# A nanobody against a DUF1488 protein, change by change

A tryptophan lay on a strand of the target, its broad indole ring sharing the site with an arginine and a glutamate. The target was a DUF1488 domain-containing protein from Alphaproteobacteria, and the binder was a 121-residue nanobody. Nothing was measured: all structures and effects on binding were computed.

Target sequence: MIDFPNHSRSYDQTRRAVRFWGHDSAIEASFFIDEGALMRIQPGVHATESGLLNAFDCNRDLICATAARKYVRGSRGSYDLLAGDF

Starting nanobody: QVQLVETGGGLVQPGGSLRLSCTASGFTFSRSRMHWVRQAPGKGLEWLSGIHENGGDPFYADSVKGRFTISRDNAKNTLYLQMNSLQPDDTAVYFCAKSNDSYDENEFAYWGQGTQVTVSS

This is the structural model for those sequences.
Amino acid sequence: MIDFPNHSRSYDQTRRAVRFWGHDSAIEASFFIDEGALMRIQPGVHATESGLLNAFDCNRDLICATAARKYVRGSRGSYDLLAGDF
Amino acid sequence: QVQLVETGGGLVQPGGSLRLSCTASGFTFSRSRMHWVRQAPGKGLEWLSGIHENGGDPFYADSVKGRFTISRDNAKNTLYLQMNSLQPDDTAVYFCAKSNDSYDENEFAYWGQGTQVTVSS
């Protein structure tokens, strides 16, 4: 079962997305939530680095729960969370 | 060539403490997330703790939270694990690991021989 003990996140300017990490046994998986998904979760969020990071922080529990539902052990090293996932 | 060399293991009584060190070479240590992982006899690998490039925001598995402290010294290319309140169940080989830079890979870069920690009366 994947868990999210790493509470950090970073903004990826190329992807226009917030990156965060999950851990499943000795596996580290990366997750990217794009600005479209963050705007769906928190309408009116500014599409800036600080605005998107804030929207992530305010909605972390929902975002991590969604990430856990998309995660498949051994399938991929990274996952994208898009507006359609919320 | 990535090299990770763990030291500081040994025999300790229950309730005791040890400090592990991991000296890194062959990559830019200060740009890598680093982790500690262990393997108990006859068991699979267990992730214990990680730390970001700048030494901030360390994070832990529930099994060691409050007892173990990860830290790093980027000037010395060294990762540390302070282990307190050790119990027999902490008996294992301890490895340091480097995060994979590739998004297509989900396994740690794992190069050390490990250091044995034995907790026994």

Numbering runs sequentially along each chain and follows no antibody scheme. At the start, the binder's Arg33 lay against target Trp21 and formed a salt bridge with target Glu28. Its CDR2 loop met the target around Pro5, Asn6 and Ser8, while CDR3 reached the target's Glu28 strand and Arg76 loop. From the framework, Leu45 touched target Ala26, and Trp47 covered target Pro5 and His23.

Each candidate was made from the baseline, the best design so far, and compared with it.

## 1. Asn106Gln

The binder carrying Asn106Gln was predicted to roughly match the baseline in binding the target. In CDR3, Asn106 had touched target Ile27 and hydrogen-bonded to the backbone of Arg76. The longer glutamine bonded instead to the target backbone at Gly74 and Ser75, keeping the main-chain link to Glu28. One set of polar contacts apparently compensated for the other, and asparagine stayed.

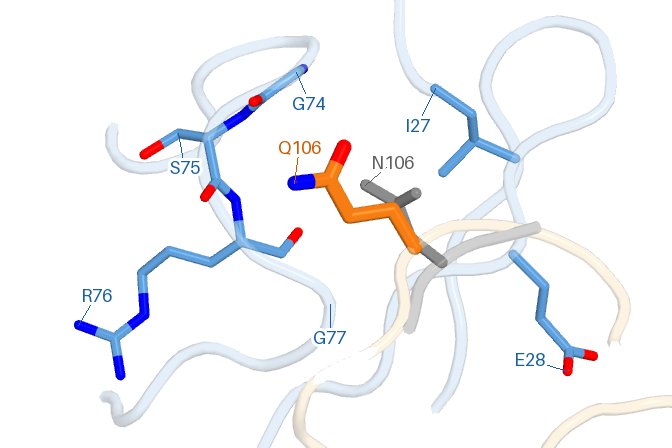
Asn106Gln, with the old side chain gray, the new one orange, and target Ile27, Glu28 and Gly74 through Gly77 blue. The close-ups each come from a single predicted structure, whose polar contacts are dashed; the text follows the consensus of the predictions, so the two can differ.

## 2. Arg31Gly and Tyr103Glu

On this prediction, Arg31Gly with Tyr103Glu made binding stronger. Position 31, in CDR1, had no lasting target contact in either form. In CDR3, Tyr103 had rested against target Arg19 and Phe32, whereas glutamate formed a salt bridge with target Arg15 and extended the backbone pairing from Ser78 to Gly77. The binder's Asp101 also gained a salt bridge to target Arg19.

A more negative binder plausibly suited these arginines, though neither change was tested alone. Both entered the baseline.

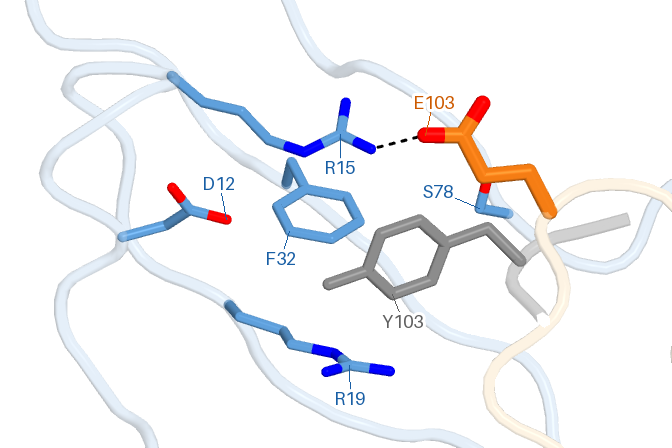
Tyr103Glu with target Asp12, Arg15, Arg19, Phe32 and Ser78.

## 3. His52Asn, Glu53Asp and Asn100Asp

Per the model, His52Asn, Glu53Asp and Asn100Asp together probably raised affinity. In CDR2, Asn52 kept histidine's hydrogen bonds to target Asn6 and Ser8 but gave up its contact with Trp21. Binder position 53 made no stable contact before or after, and position 100 in CDR3 lost a faint one with target Glu28.

Elsewhere, the binder's Asp101 settled against target Arg19 and added a backbone hydrogen bond to it, although it also approached the like charge of Glu28. The binder's Arg33 no longer sat close to the positive Arg19, and its Asp57 lost a hydrogen bond to target Ser8. The benefit may have come from the rearrangement around Arg19, but no single change could be credited. All three were carried forward.

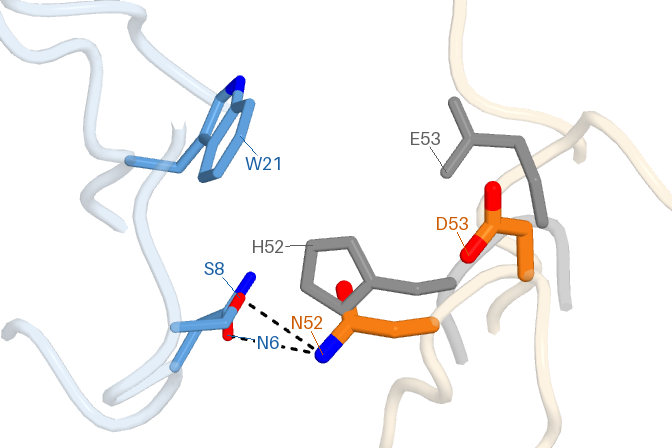
His52Asn and Glu53Asp with target Asn6, Ser8 and Trp21.

## 4. Asn52Tyr, Glu103Lys and Asn106Leu

The candidate carrying Asn52Tyr, Glu103Lys and Asn106Leu fell far below the baseline in predicted binding. It could not be placed reliably on the target, so only the old contacts offered clues. Tyrosine may have crowded target Asn6 and Ser8, lysine reversed the charge that had paired with target Arg15, and leucine's side chain could not hydrogen-bond to the backbone of target Ser75. Any of these could have contributed, and none was kept.

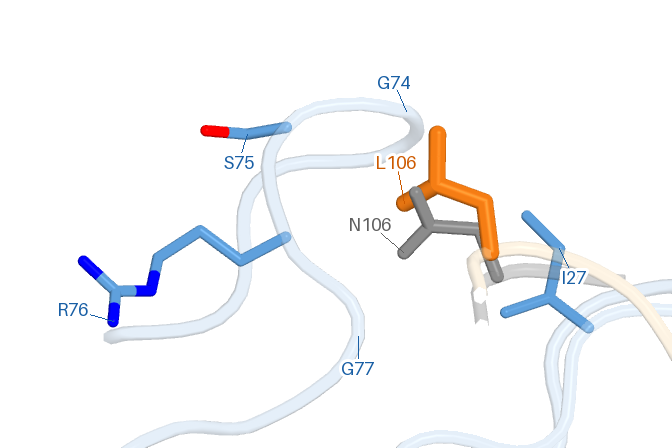
Asn106Leu with target Ile27 and Gly74 through Gly77.

## 5. Glu105Val

Glu105Val was predicted to make binding weaker. This CDR3 glutamate had only grazed target Glu28, and valine was similarly marginal against Glu28 and Gly77. Its binder neighbor Asn106, however, lost the hydrogen bond to the backbone of target Ser75. The direct contacts explained little, though a shift in the loop was possible. The baseline kept glutamate.

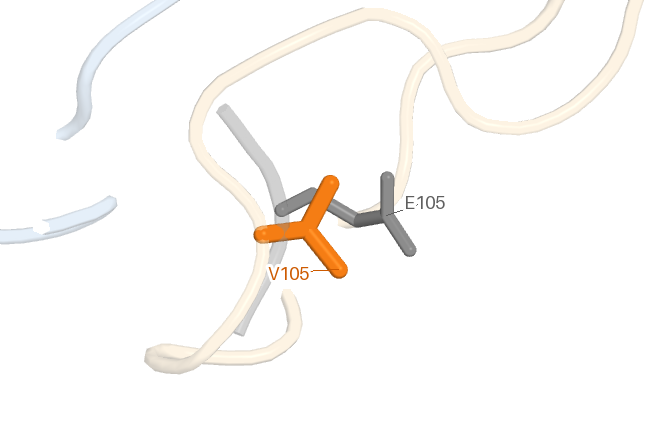
Glu105Val, with no target residue near enough to be drawn.

## 6. Asp57His and Asp101Val

According to the model, Asp57His with Asp101Val probably lowered affinity sharply. In CDR2, Asp57 had only brushed target Ser8, and histidine found no lasting partner. In CDR3, valine lost the salt bridge, packing and backbone hydrogen bond that Asp101 had made with target Arg19. The binder's Arg33 again lay near that arginine, and its Asn106 lost the bond to target Ser75. Position 101 looked the likelier cause, but this pair could not establish that. Both changes were dropped.

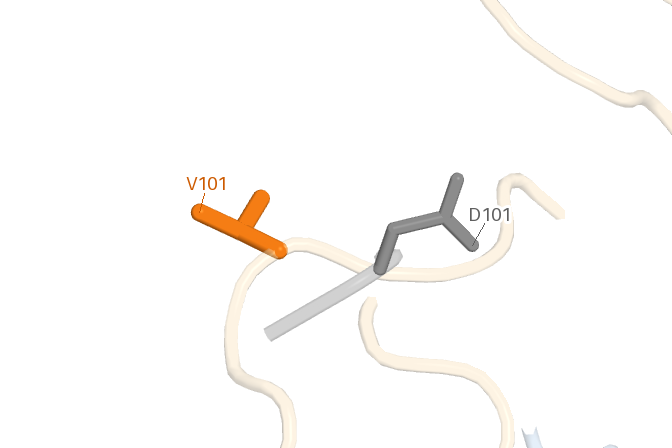
Asp101Val, with the old binder laid onto the new pose and no target residue within drawing range.

## 7. Ser99Gly

The binder carrying Ser99Gly was predicted to underperform the baseline. Near the start of CDR3, Ser99 had hydrogen-bonded to target Glu28, which glycine scarcely reached. The binder's Asn106 gained a contact with target Gly77, and its Asp101 was no longer near Glu28, but these shifts apparently did not compensate. A small hydroxyl seemed useful beside the target's carboxylate, and glycine may also have loosened the loop. Serine was retained.

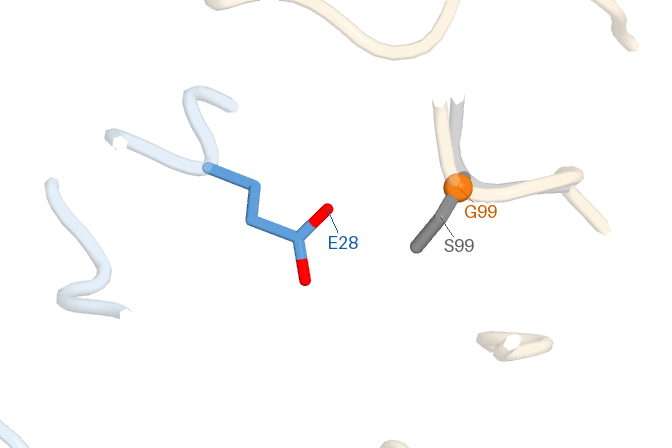
Ser99Gly with target Glu28.

## 8. Arg33Asp, Asp104Tyr and Asn106Tyr

On this prediction, Arg33Asp, Asp104Tyr and Asn106Tyr made binding far weaker. No dependable bound arrangement emerged. In CDR1, aspartate put a negative charge where arginine had paired with target Glu28 and covered Trp21. In CDR3, bulky rings replaced Asp104, which had skimmed target Arg76 and Gly77, and Asn106, which had bonded to target Ser75. Charge repulsion and crowding were both plausible, and the baseline stood.

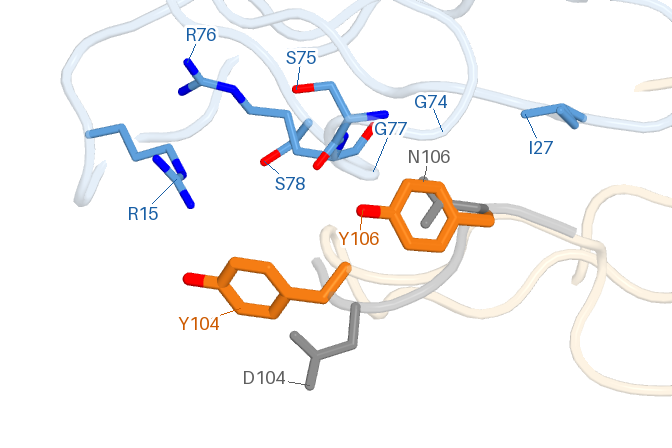
Asn106Tyr and Asp104Tyr with target Arg15, Ile27 and Gly74 through Ser78.

## 9. Phe59Gly

Per the model, Phe59Gly probably caused a large loss of affinity. This CDR2 phenylalanine had lain against target Pro5, Asn6 and His23, and without its side chain the binder's placement became uncertain. Aromatic rings pack well against proline and histidine, so this patch likely served as an anchor. Phenylalanine stayed.

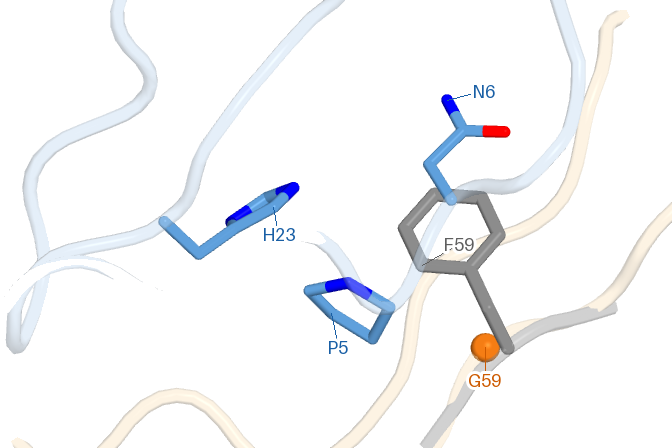
Phe59Gly, laid onto the earlier design's pose, with target Pro5, Asn6 and His23.

## 10. Phe59Asp, Ser99Gly and Asp101Ser

The candidate carrying Phe59Asp, Ser99Gly and Asp101Ser was expected to bind far less well than the baseline. Its position on the target was unresolved. The changes removed the ring against target Pro5 and His23, the hydroxyl at target Glu28 and the charge paired with target Arg19. Ser99Gly had already been unfavorable alone, but each change's share of this larger loss was unknown. All were discarded.

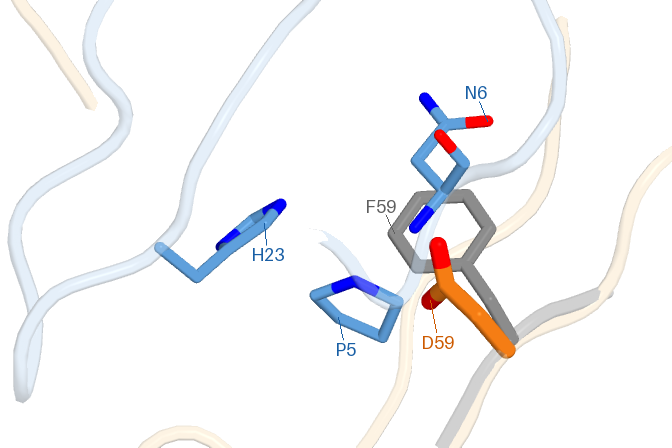
Phe59Asp, superimposed on the earlier design's pose, with target Pro5, Asn6 and His23.

## 11. Arg33Trp, Ser99Tyr and Glu103Tyr

Arg33Trp, Ser99Tyr and Glu103Tyr were predicted to make binding much weaker. The model gave no trustworthy complex. Large aromatics replaced both Arg33 and Ser99, the binder's polar partners for target Glu28, while restoring Tyr103 removed the charge facing target Arg15. The added bulk probably could not substitute for those pairings, and the baseline was unchanged.

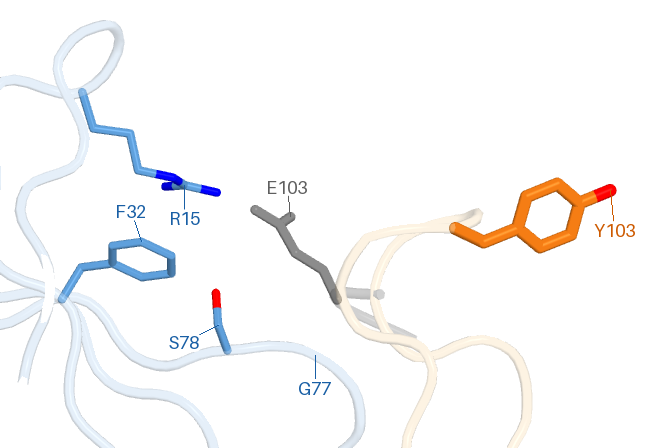
Glu103Tyr, laid onto the earlier design's pose, with target Arg15, Phe32, Gly77 and Ser78.

## 12. Asp101Val

By the model's estimate, Asp101Val alone probably lowered affinity greatly. Valine only grazed target Arg19, which aspartate had held through charge, packing and a backbone hydrogen bond. The binder's Arg33 again sat near Arg19, its Leu45 left target Ala26, and its Asn106 lost the bond to target Ser75.

A large loss like that of candidate 6 therefore did not require Asp57His. The carboxylate may have both held Arg19 and eased the repulsion between the arginines. Aspartate was kept.

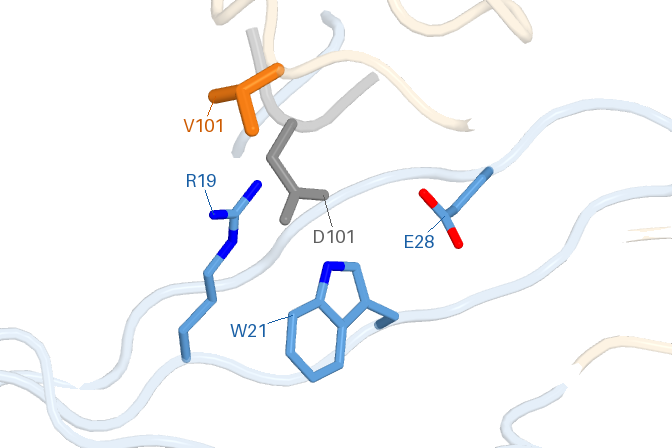
Asp101Val with target Arg19, Trp21 and Glu28.

## 13. Asp100Asn, Glu105Tyr and Phe108Tyr

The binder carrying Asp100Asn, Glu105Tyr and Phe108Tyr trailed the baseline in predicted binding. Within CDR3, Asn100 lightly touched target Glu28, and Tyr105 brushed target Gly77 instead of Glu28. Tyr108 kept phenylalanine's contact with target Ala26 but lost that with Glu28. The binder's Asp101 also lost its packing and backbone hydrogen bond with target Arg19, which again lay near binder Arg33. That looser hold may have mattered, though its cause was not isolated. None of the changes was adopted.

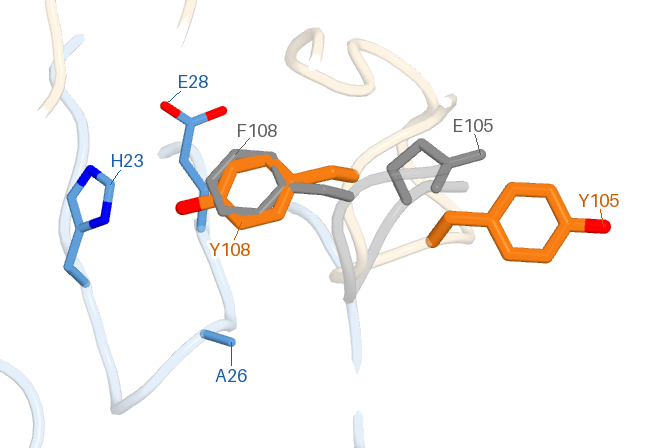
Phe108Tyr and Glu105Tyr with target His23, Ala26 and Glu28.

## 14. Asn52Phe, Glu103Pro and Asp104Tyr

On this prediction, Asn52Phe, Glu103Pro and Asp104Tyr weakened binding severely. The new contacts could not be determined with confidence. Phenylalanine lacked the polar group that had bonded to target Asn6 and Ser8. Proline removed the charge paired with target Arg15 and would constrain CDR3, while tyrosine added bulk near target Arg76. These possible causes were inseparable, and the candidate was set aside.

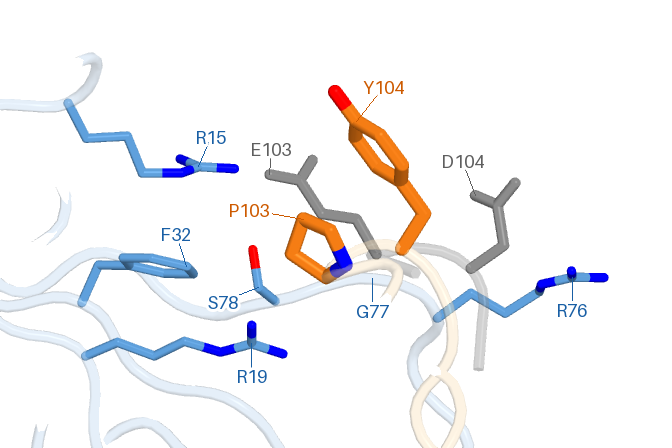
Glu103Pro and Asp104Tyr with target Arg15, Arg19, Phe32 and Arg76 through Ser78.

## 15. Phe108Ile

Per the model, Phe108Ile probably boosted affinity by a large margin. Phenylalanine had touched target Ala26 and Glu28, whereas isoleucine kept only Glu28. The gains appeared nearby in CDR3, where Asn106 released target Ser75, hydrogen-bonded to the target backbone at Ala26 and Glu28, and rested against Ile27. The binder's Asp101 was no longer close to the like charge of Glu28, although its His35 lost a hydrogen bond to that residue.

The smaller, branched side chain may have let CDR3 fit more closely along the target strand. This candidate became the baseline.

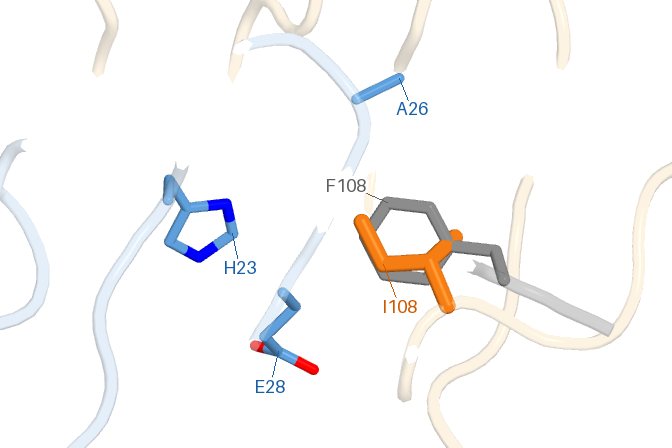
Phe108Ile with target His23, Ala26 and Glu28.

## 16. Arg33Asn

The binder carrying Arg33Asn was predicted to fall far short of the baseline. No reliable binding geometry remained. The CDR1 arginine had both lain against target Trp21 and paired with target Glu28, and short, neutral asparagine was unlikely to fill either role. This single change supported the importance of Arg33 without separating its reach from its charge. Arginine stayed.

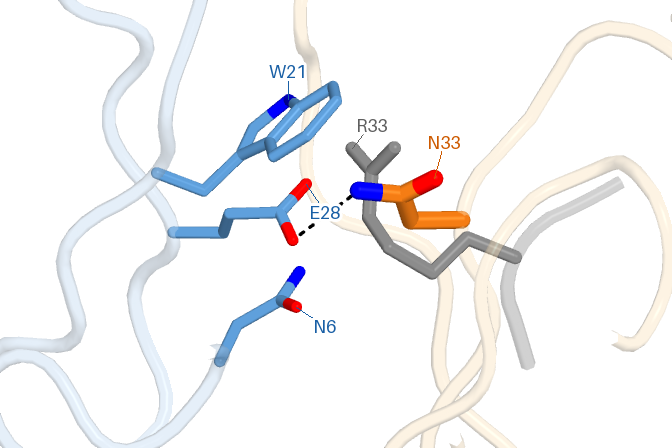
Arg33Asn with target Asn6, Trp21 and Glu28.

## The resulting design

Candidate 15 was the best overall, with far better predicted binding than the start and a confidently modelled interface. It carried Arg31Gly, His52Asn, Glu53Asp, Asn100Asp, Tyr103Glu and Phe108Ile.

Final sequence: QVQLVETGGGLVQPGGSLRLSCTASGFTFSGSRMHWVRQAPGKGLEWLSGINDNGGDPFYADSVKGRFTISRDNAKNTLYLQMNSLQPDDTAVYFCAKSDDSEDENEIAYWGQGTQVTVSS

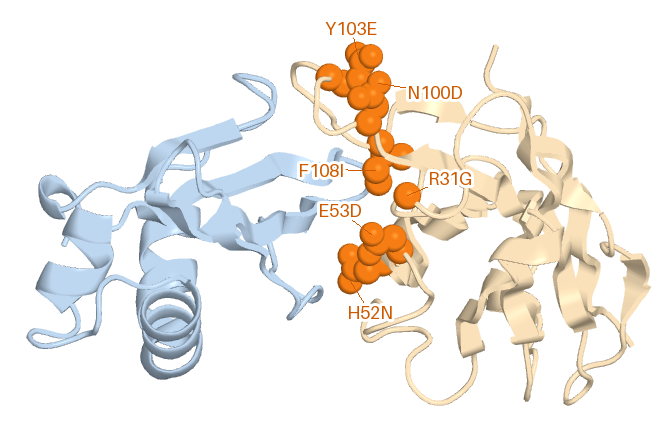
The whole final complex, with the target pale blue, the binder pale orange and side chains that differ from the start as orange spheres.

## What this target wants from a binder

The predictions most clearly favored three anchors on the binder: a long, positive arginine at 33 for target Trp21 and Glu28, an aromatic ring at 59 for target Pro5, Asn6 and His23, and an aspartate at 101 for target Arg19. Beside target Glu28, they preferred a small hydroxyl at binder position 99 and a compact isoleucine over an aromatic ring at 108.

Amides suited binder positions 52 and 106, and glutamate suited 103, although this evidence came mostly from combined changes and the bridge from Glu103 to target Arg15 was not seen in the final complex. The binder's Glu105, preferred to valine, ended against target Gly74. Its Glu107 finished with a salt bridge to target Arg19 and hydrogen bonds to Trp21, Ser30 and the Glu28 backbone, but like the framework's Leu45 and Trp47 it was never varied.

The predictions disfavored removing an anchor's charge or ring, and every combination that put a bulky aromatic in place of a small polar contact at binder position 52, 99 or 106.